# Changing a minibinder against uvrABC system protein C-like

The target was the uvrABC system protein C-like from Haliotis.

Target sequence: MGKTSCPINILLGSIMLLEKSLPWTSRPPPGVPGIYAIKKGKKVIYVGRSKNIRKRLTQHFSGKSQPVDKFLRGKTKRYKNQHIKLAWLKDKKQRCNEHCYIKGVKQLQKKHPVYNMKPGSSC

Starting minibinder: MTMLELVKQFKSLDAQGSYMKGFFSRFIRAIKKGLIDESLYDSVKKLKDKLNAQKEGNYSEKVLLDIALKIDKLFNQ

Predicted starting complex, target first:
């Protein structure tokens, strides 16, 4: 069924998420809504969305609630400096578009992000 | 919105061509960096070459729409 065709501009955003490689300590300004990716080496391991990406990324690196959080906490600072990279993009419709970014990243890297256990939100 | 639908929103063929050039350049660059799976390279390169065979100011609407349709086919499977 072709009912879940994702807009091509989201595929471009997925390319941007794969291209950008910010240090794991990098954060956007407070209150920026959008989509973010947590990467191990060149592979995206988690795609998330938030009304406040800065707050959400901080939670991932300091919390224990999700499998990706536990993975990150189990790694040394040296490991994260070498292997854990971030990317994000502003998107006010982040809840509606999350599923398409997950699909886009999977399609482009030929591997589902290992810590995305659900298909992602949509509207 | 498909690529076909998106390019029809531009007011000129030059704008359509410019947008697609940007799309292909970013895609190819990401493949060369090992960020996008290389199996997509030949298909995207073929479309990029078809686009670049045309000159700015002399884009054919038929060719641009065909390229847009093929992009949609490539990524809707």
């Amino acid at each position: 069924m072709g009912k879940t065709s994702c807009p091509i501009n989201i595929l471009l955003g997925s390319i941007m998420l794969l291209e950008k490689s910010l240090p794991w300590t990098s954060r956007p300004p407070p209150g920026v809504p959008g989509i973010y990716a947590i990467k191990k080496g060149k592979k995206v391991i988690y795609v998330g969305r938030s009304k406040n990406i800065r707050k959400r990324l901080t939670q991932h690196f300091s919390g224990k609630s999700q499998p990706v959080d536990k993975f990150l906490r189990g790694k040394t600072k040296r490991y994260k400096n070498q292997h854990i990279k971030l990317a994000w993009l502003k998107d006010k419709k982040q809840r509606c578009n999350e599923h398409c970014y997950i699909k886009g990243v999977k399609q482009l890297q030929k591997k589902h992000p290992v810590y995305n256990m659900k298909p992602g939100s949509s509207c | 919105m498909t690529m076909l639908e998106l390019v029809k929103q531009f007011k000129s063929l030059d704008a359509q061509g410019s947008y697609m050039k940007g799309f292909f350049s970013r895609f190819i660059r990401a493949i060369k960096k090992g960020l996008i799976d290389e199996s997509l390279y030949d298909s995207v390169k073929k479309l990029k070459d078809k686009l670049n065979a045309q000159k700015e100011g002399n884009y054919s609407e038929k060719v641009l729409l065909d390229i847009a349709l093929k992009i949609d086919k490539l990524f809707n499977q």

All structures and effects on binding described here came from computational prediction, not from laboratory measurement.

Mutant 1. The A30V change was predicted to make the binder hold the target less tightly than the starting design, which remained the reference. In the binder's second helix, A30 had rested against target E19, but with valine there the complex could not be modelled reliably. Valine branches close to the backbone and suits helices less well than alanine, so its shape may have been the problem.

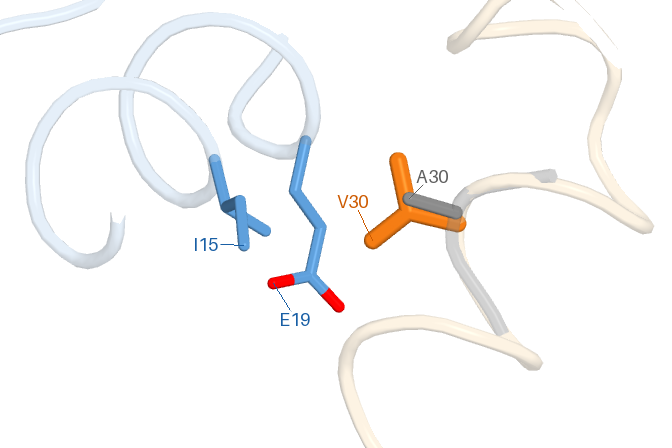
The A30V change near target I15 and E19, with the old side chain in gray, the new one in orange and the target residues in blue. Here and below, any dashes link polar atoms that lie close in one sampled model; the description keeps to bonds found in a majority of the models.

Mutant 2. With M1Q+N76L present, the binder's hold was expected to tighten, and this mutant became the reference. Q1 kept the hydrogen bond that M1 had made with target I8, a link between backbones that needs no particular side chain. At the binder's other end, N76 had only grazed target S5, whereas L76 packed against target I8. Elsewhere, F23 reached target I15 and K33 formed a salt bridge with target E19, while L35 and L40 lost target L18 and L108, respectively. Extra hydrophobic cover for target I8 may have helped, but neither change was tried alone.

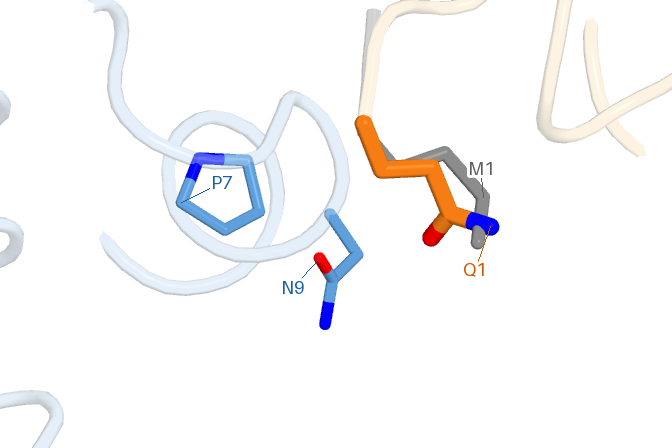
The M1Q change, shown with target P7 and N9.

Mutant 3. According to the prediction, L6E bound worse than the reference and was dropped. L6, in the binder's first helix, had packed against target I8. Glutamate still did so, although binder F23 lost its contact with target I15. A charged group beside an isoleucine is costly to shield from water, so the surviving contact was probably less favorable.

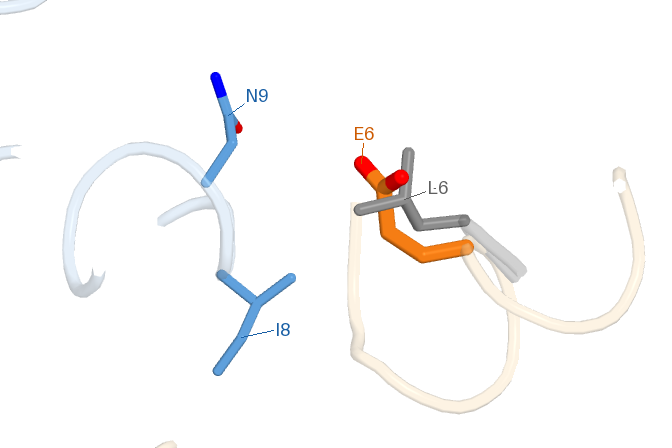
The L6E change beside target I8 and N9.

Mutant 4. The predicted effect of A15E was much weaker binding, so the reference stood. Neither alanine nor glutamate made steady contact with the target from this position in the second helix. Further along that helix, R26 and A30 gained packing against target E19, while F23 lost target I15, R26 lost target M16 and K33 lost its salt bridge to target E19. These shifts suggested an indirect effect on the helix, but did not explain so large a loss.

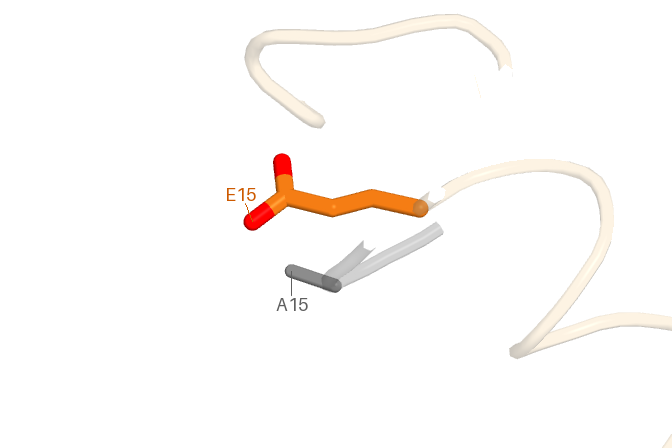
The A15E change, with no target residue near enough to be drawn.

Mutant 5. The F24L mutant was expected to bind more tightly than the reference, and it took over that role. Position 24, also in the second helix, had no lasting contact with the target before or after. Its neighbor F23, however, gained packing against target I8. The smaller leucine may have let the helix settle differently, improving the interface without being part of it.

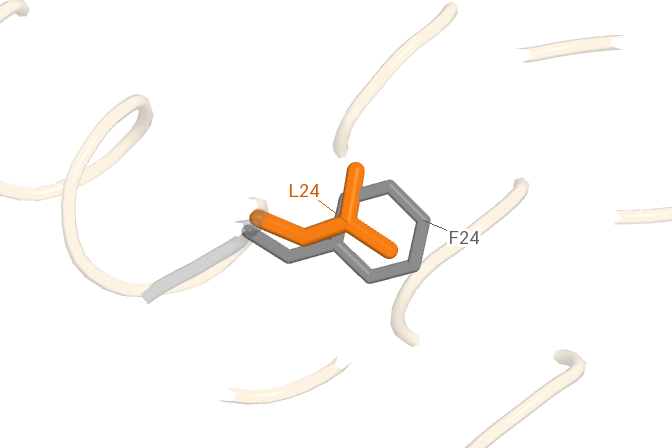
The F24L change, with no target residue within drawing range.

Mutant 6. With F27N+L76S in place, the modelled hold loosened greatly, and the pair was discarded. F27, in the second helix, had packed against target I15 and L108, which asparagine only brushed. S76 gave up the contact with target I8 and merely skimmed target Q107. F23 gained target L11, and R26 traded target M16 for L12. Both changes put a small polar group where a hydrophobic one had covered the target, so either could have caused the loss.

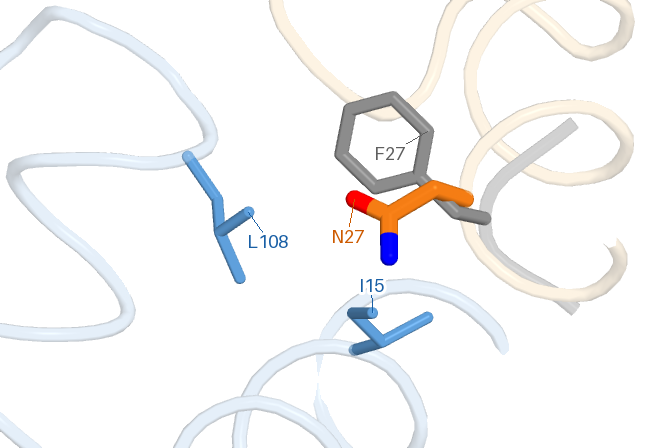
The F27N change, shown with target I15 and L108.

Mutant 7. By the prediction, F23R+R29E bound far worse than the reference and was not kept. From the second helix, F23 had lain against target I8, L12 and I15, and R29 had formed a salt bridge with target E19. No dependable bound arrangement emerged for the mutant. Plausibly both changes hurt, since one brought a charge to a hydrophobic patch and the other turned attraction to target E19 into repulsion.

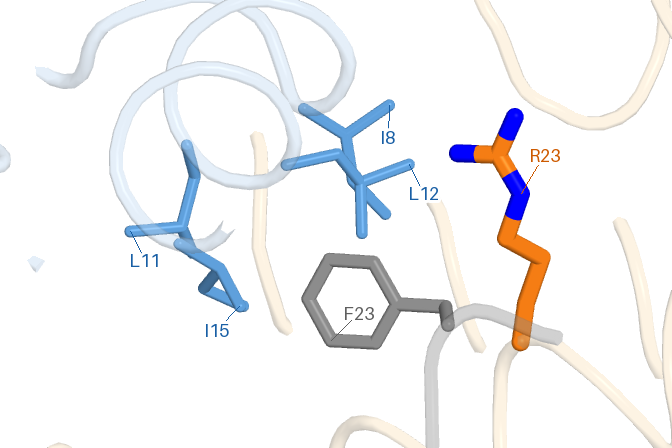
The F23R change among target I8, L11, L12 and I15.

Mutant 8. The computed effect of D37F+F75L was much weaker binding, leaving the reference unchanged. D37, in the loop after the second helix, had shared a backbone hydrogen bond with target L108 and packed against target K110. F75, in the fourth helix, had packed against target L11 and made a backbone hydrogen bond to target Q107. The mutant sat differently on the target, with F37 just grazing target I8 and L75 lying against target L12 and M16. The new contacts apparently could not replace the old ones, though which change moved the binder was unclear.

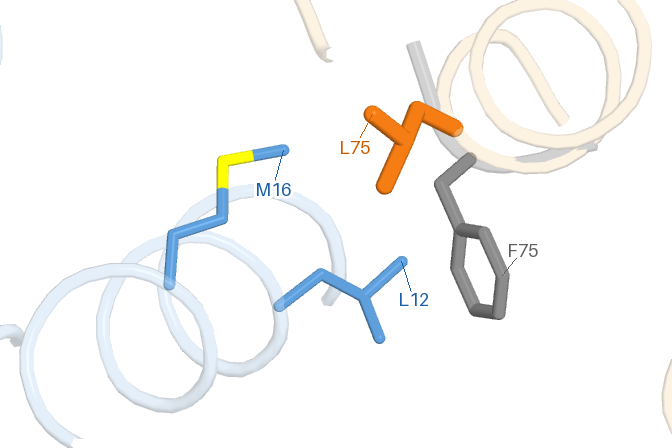
The F75L change near target L12 and M16, with the old binder superimposed on the new pose.

Mutant 9. The R29H+L76N mutant was predicted to bind less tightly than the reference and was set aside. Histidine, shorter than arginine and usually uncharged, did not keep the salt bridge to target E19. Returning position 76 to asparagine removed its packing against target I8, and neither new residue found a steady partner. R26 also lost target M16, and I36 lost target L18. The decline could have reflected the missing charge pair, the reduced packing or both.

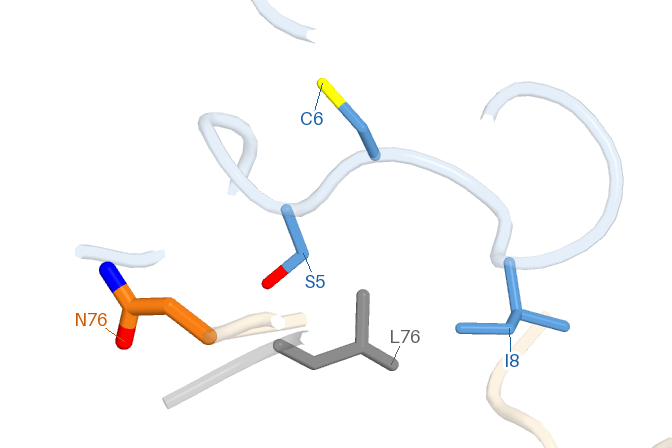
The L76N change beside target S5, C6 and I8.

Mutant 10. With R29Q+K33T present, the hold was expected to loosen, so the reference stayed. R29 had paired with target E19, and K33, late in the second helix, had made a backbone hydrogen bond to target K42. The binder moved to a different placement, where T33 packed against and hydrogen bonded to target Q107, which Q29 scarcely reached. Removing two positive charges near target E19 may have made the earlier placement less attractive.

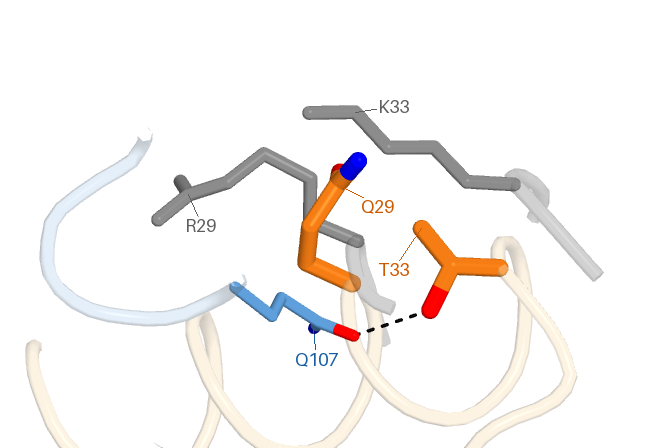
The R29Q+K33T changes near target Q107, with the old binder superimposed on the new pose.

Mutant 11. According to the prediction, F27H+I36R bound far worse than the reference and was dropped. F27 had spanned target I15 and L108, while I36, in the following loop, had spanned target L18 and L108. The mutant could not be placed on the target with confidence. A polar ring and a charged arginine were probably poor partners for these hydrocarbon side chains, although their effects were not separated here.

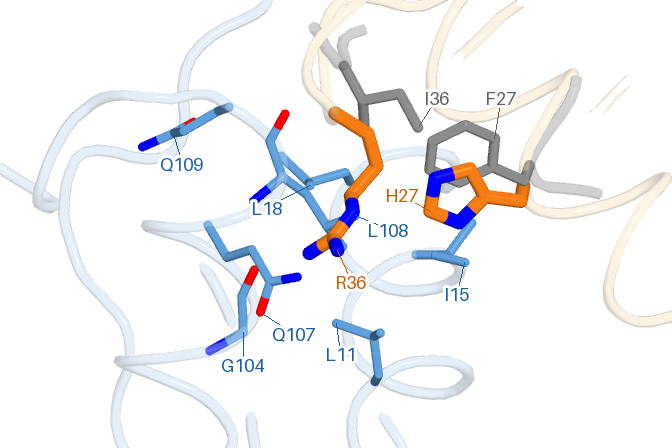
The F27H+I36R changes with target L11, I15, L18, G104, Q107, L108 and Q109, the mutant overlaid on the earlier design's pose.

Mutant 12. The expected effect of Q1N+L76G was binding neither appreciably stronger nor weaker, and the reference was retained. N1 preserved the backbone hydrogen bond with target I8, as methionine and glutamine had. G76 lost the leucine's packing against target I8, but neighboring binder Q77 took up contact with that residue. This may have compensated, and it suggested that leucine at position 76 was not essential.

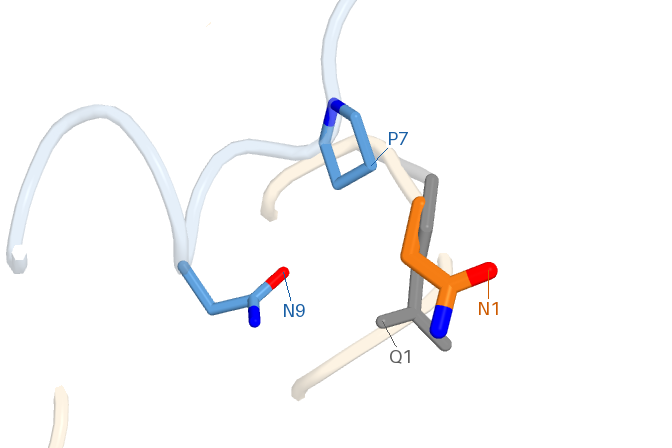
The Q1N change, shown with target P7 and N9.

Mutant 13. The I36K mutant was predicted to bind far less tightly than the reference and was discarded. Isoleucine had packed against target L18 and L108, whereas lysine left no trustworthy model of the complex. Because this change came alone, the loss could be assigned to position 36. Together with the arginine in mutant 11, it suggested that these two target leucines tolerated a positive charge poorly.

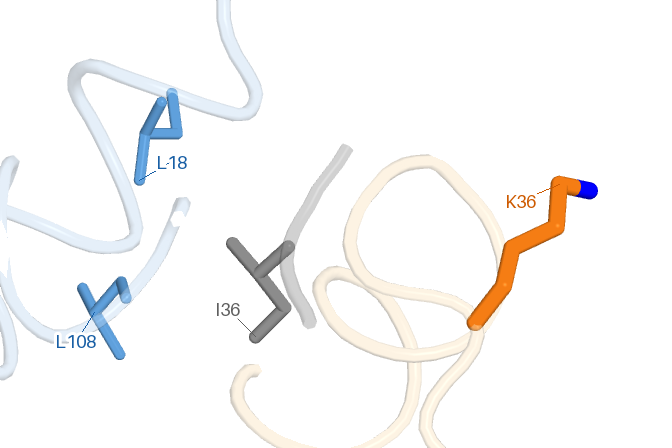
The I36K change near target L18 and L108, with the mutant overlaid on the earlier design's pose.

Mutant 14. With G34M+L76D in place, the predicted hold loosened sharply, and neither change was kept. G34, in the loop after the second helix, had lightly touched target K42, and L76 had covered target I8. The mutant's position on the target was uncertain. Glycine permits turns that methionine may have strained, and aspartate would have put a charge near a hydrophobic side chain, but both explanations remained conjecture.

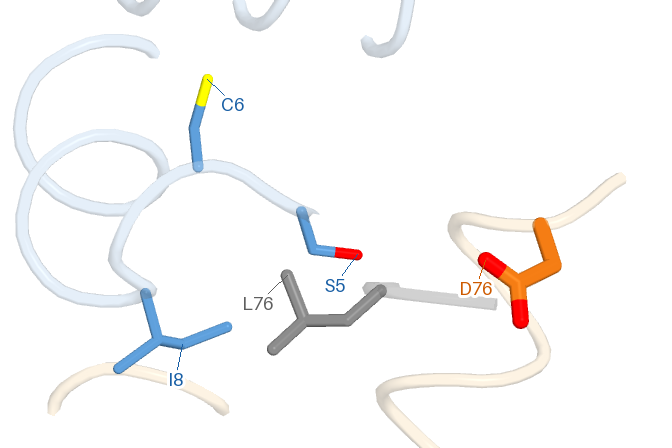
The L76D change near target S5, C6 and I8, with the mutant overlaid on the earlier design's pose.

Mutant 15. In the prediction, Y19I+F75R bound far worse than the reference and was set aside. Y19, in the second helix, had packed against target L12, while isoleucine found no steady contact. R75 gave up the phenylalanine's contacts with target L11 and Q107, instead hydrogen bonding to the backbone of target C6 and packing against target I8, which L76 no longer reached. F23 gained target L11, L35 gained target L18, and I36 moved from target L18 to I15. These gains apparently did not repay the loss of two aromatic contacts.

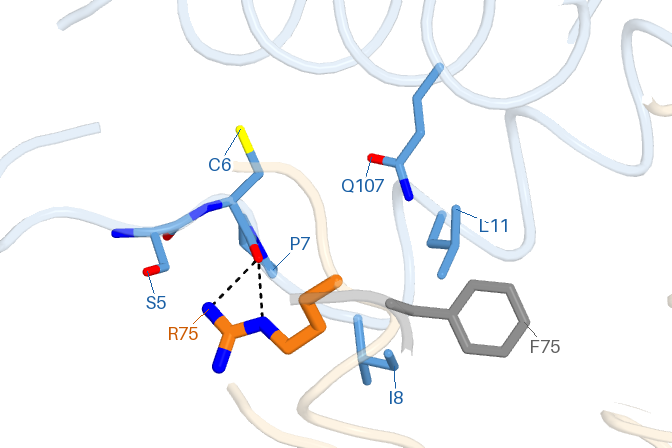
The F75R change among target S5, C6, P7, I8, L11 and Q107.

Mutant 16. The predicted effect of A30L+L40F was stronger binding, and this mutant became the reference. A30 had only brushed target I15, whereas L30 packed against target E19. L40, in the third helix, had lacked a steady contact, but F40 lay against target Q107, L108 and K110. D37 gained target Q109, while F23, R26 and L35 lost target I8, M16 and E19, respectively. Both larger side chains seemed to fill space at the interface, so neither earned sole credit. Leucine also suits a helix better than the valine of mutant 1.

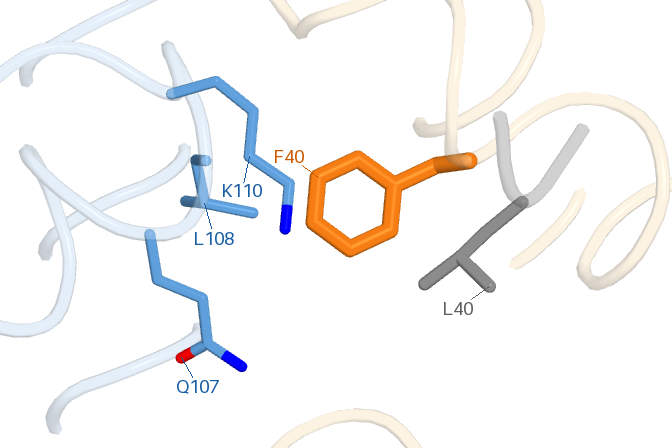
The L40F change beside target Q107, L108 and K110.

The best design overall was mutant 16, which carried M1Q+F24L+A30L+L40F+N76L. It was predicted to bind far better than the starting design, and its interface was modelled with confidence.

Final minibinder: QTMLELVKQFKSLDAQGSYMKGFLSRFIRLIKKGLIDESFYDSVKKLKDKLNAQKEGNYSEKVLLDIALKIDKLFLQ

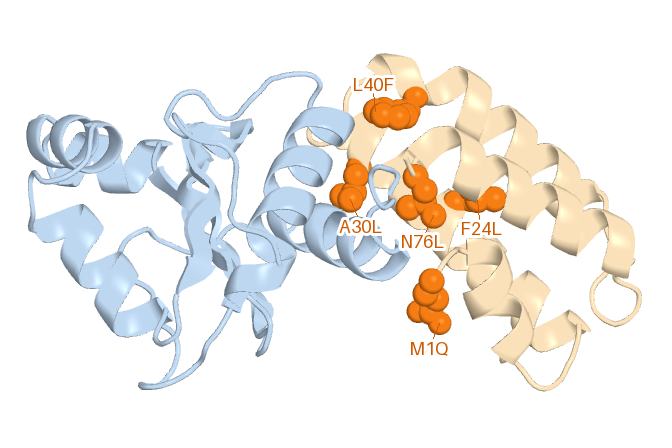
The whole final complex, with the target in pale blue, the binder in pale orange and the side chains that differ from the start as orange spheres.

For this target, the predictions favored broad hydrophobic cover. Binder F23, F27, I36 and F75 supplied aromatic or aliphatic side chains for target L11, L12, I15 and L108, and F40 extended that cover to target Q107 and K110. Binder M3, L6 and the more replaceable L76 gathered around target I8. Leucine was preferred to phenylalanine at binder position 24, despite making no steady contact.

Around this core, the predictions favored positive charge near target E19, which formed a salt bridge with binder R26 in the final design and also packed against binder L30. Every mutant that replaced R29 fared worse, though always alongside another change. Backbone hydrogen bonds joined binder Q1, K33, D37 and Q77 to target I8, K42, L108 and S5, respectively, with position 1 accepting several side chains. The predictions argued against glutamate at binder positions 6 and 15, valine at 30 and positive charge at 36 and, on the evidence of paired changes, against polar or charged replacements for the rings at 23, 27 and 75.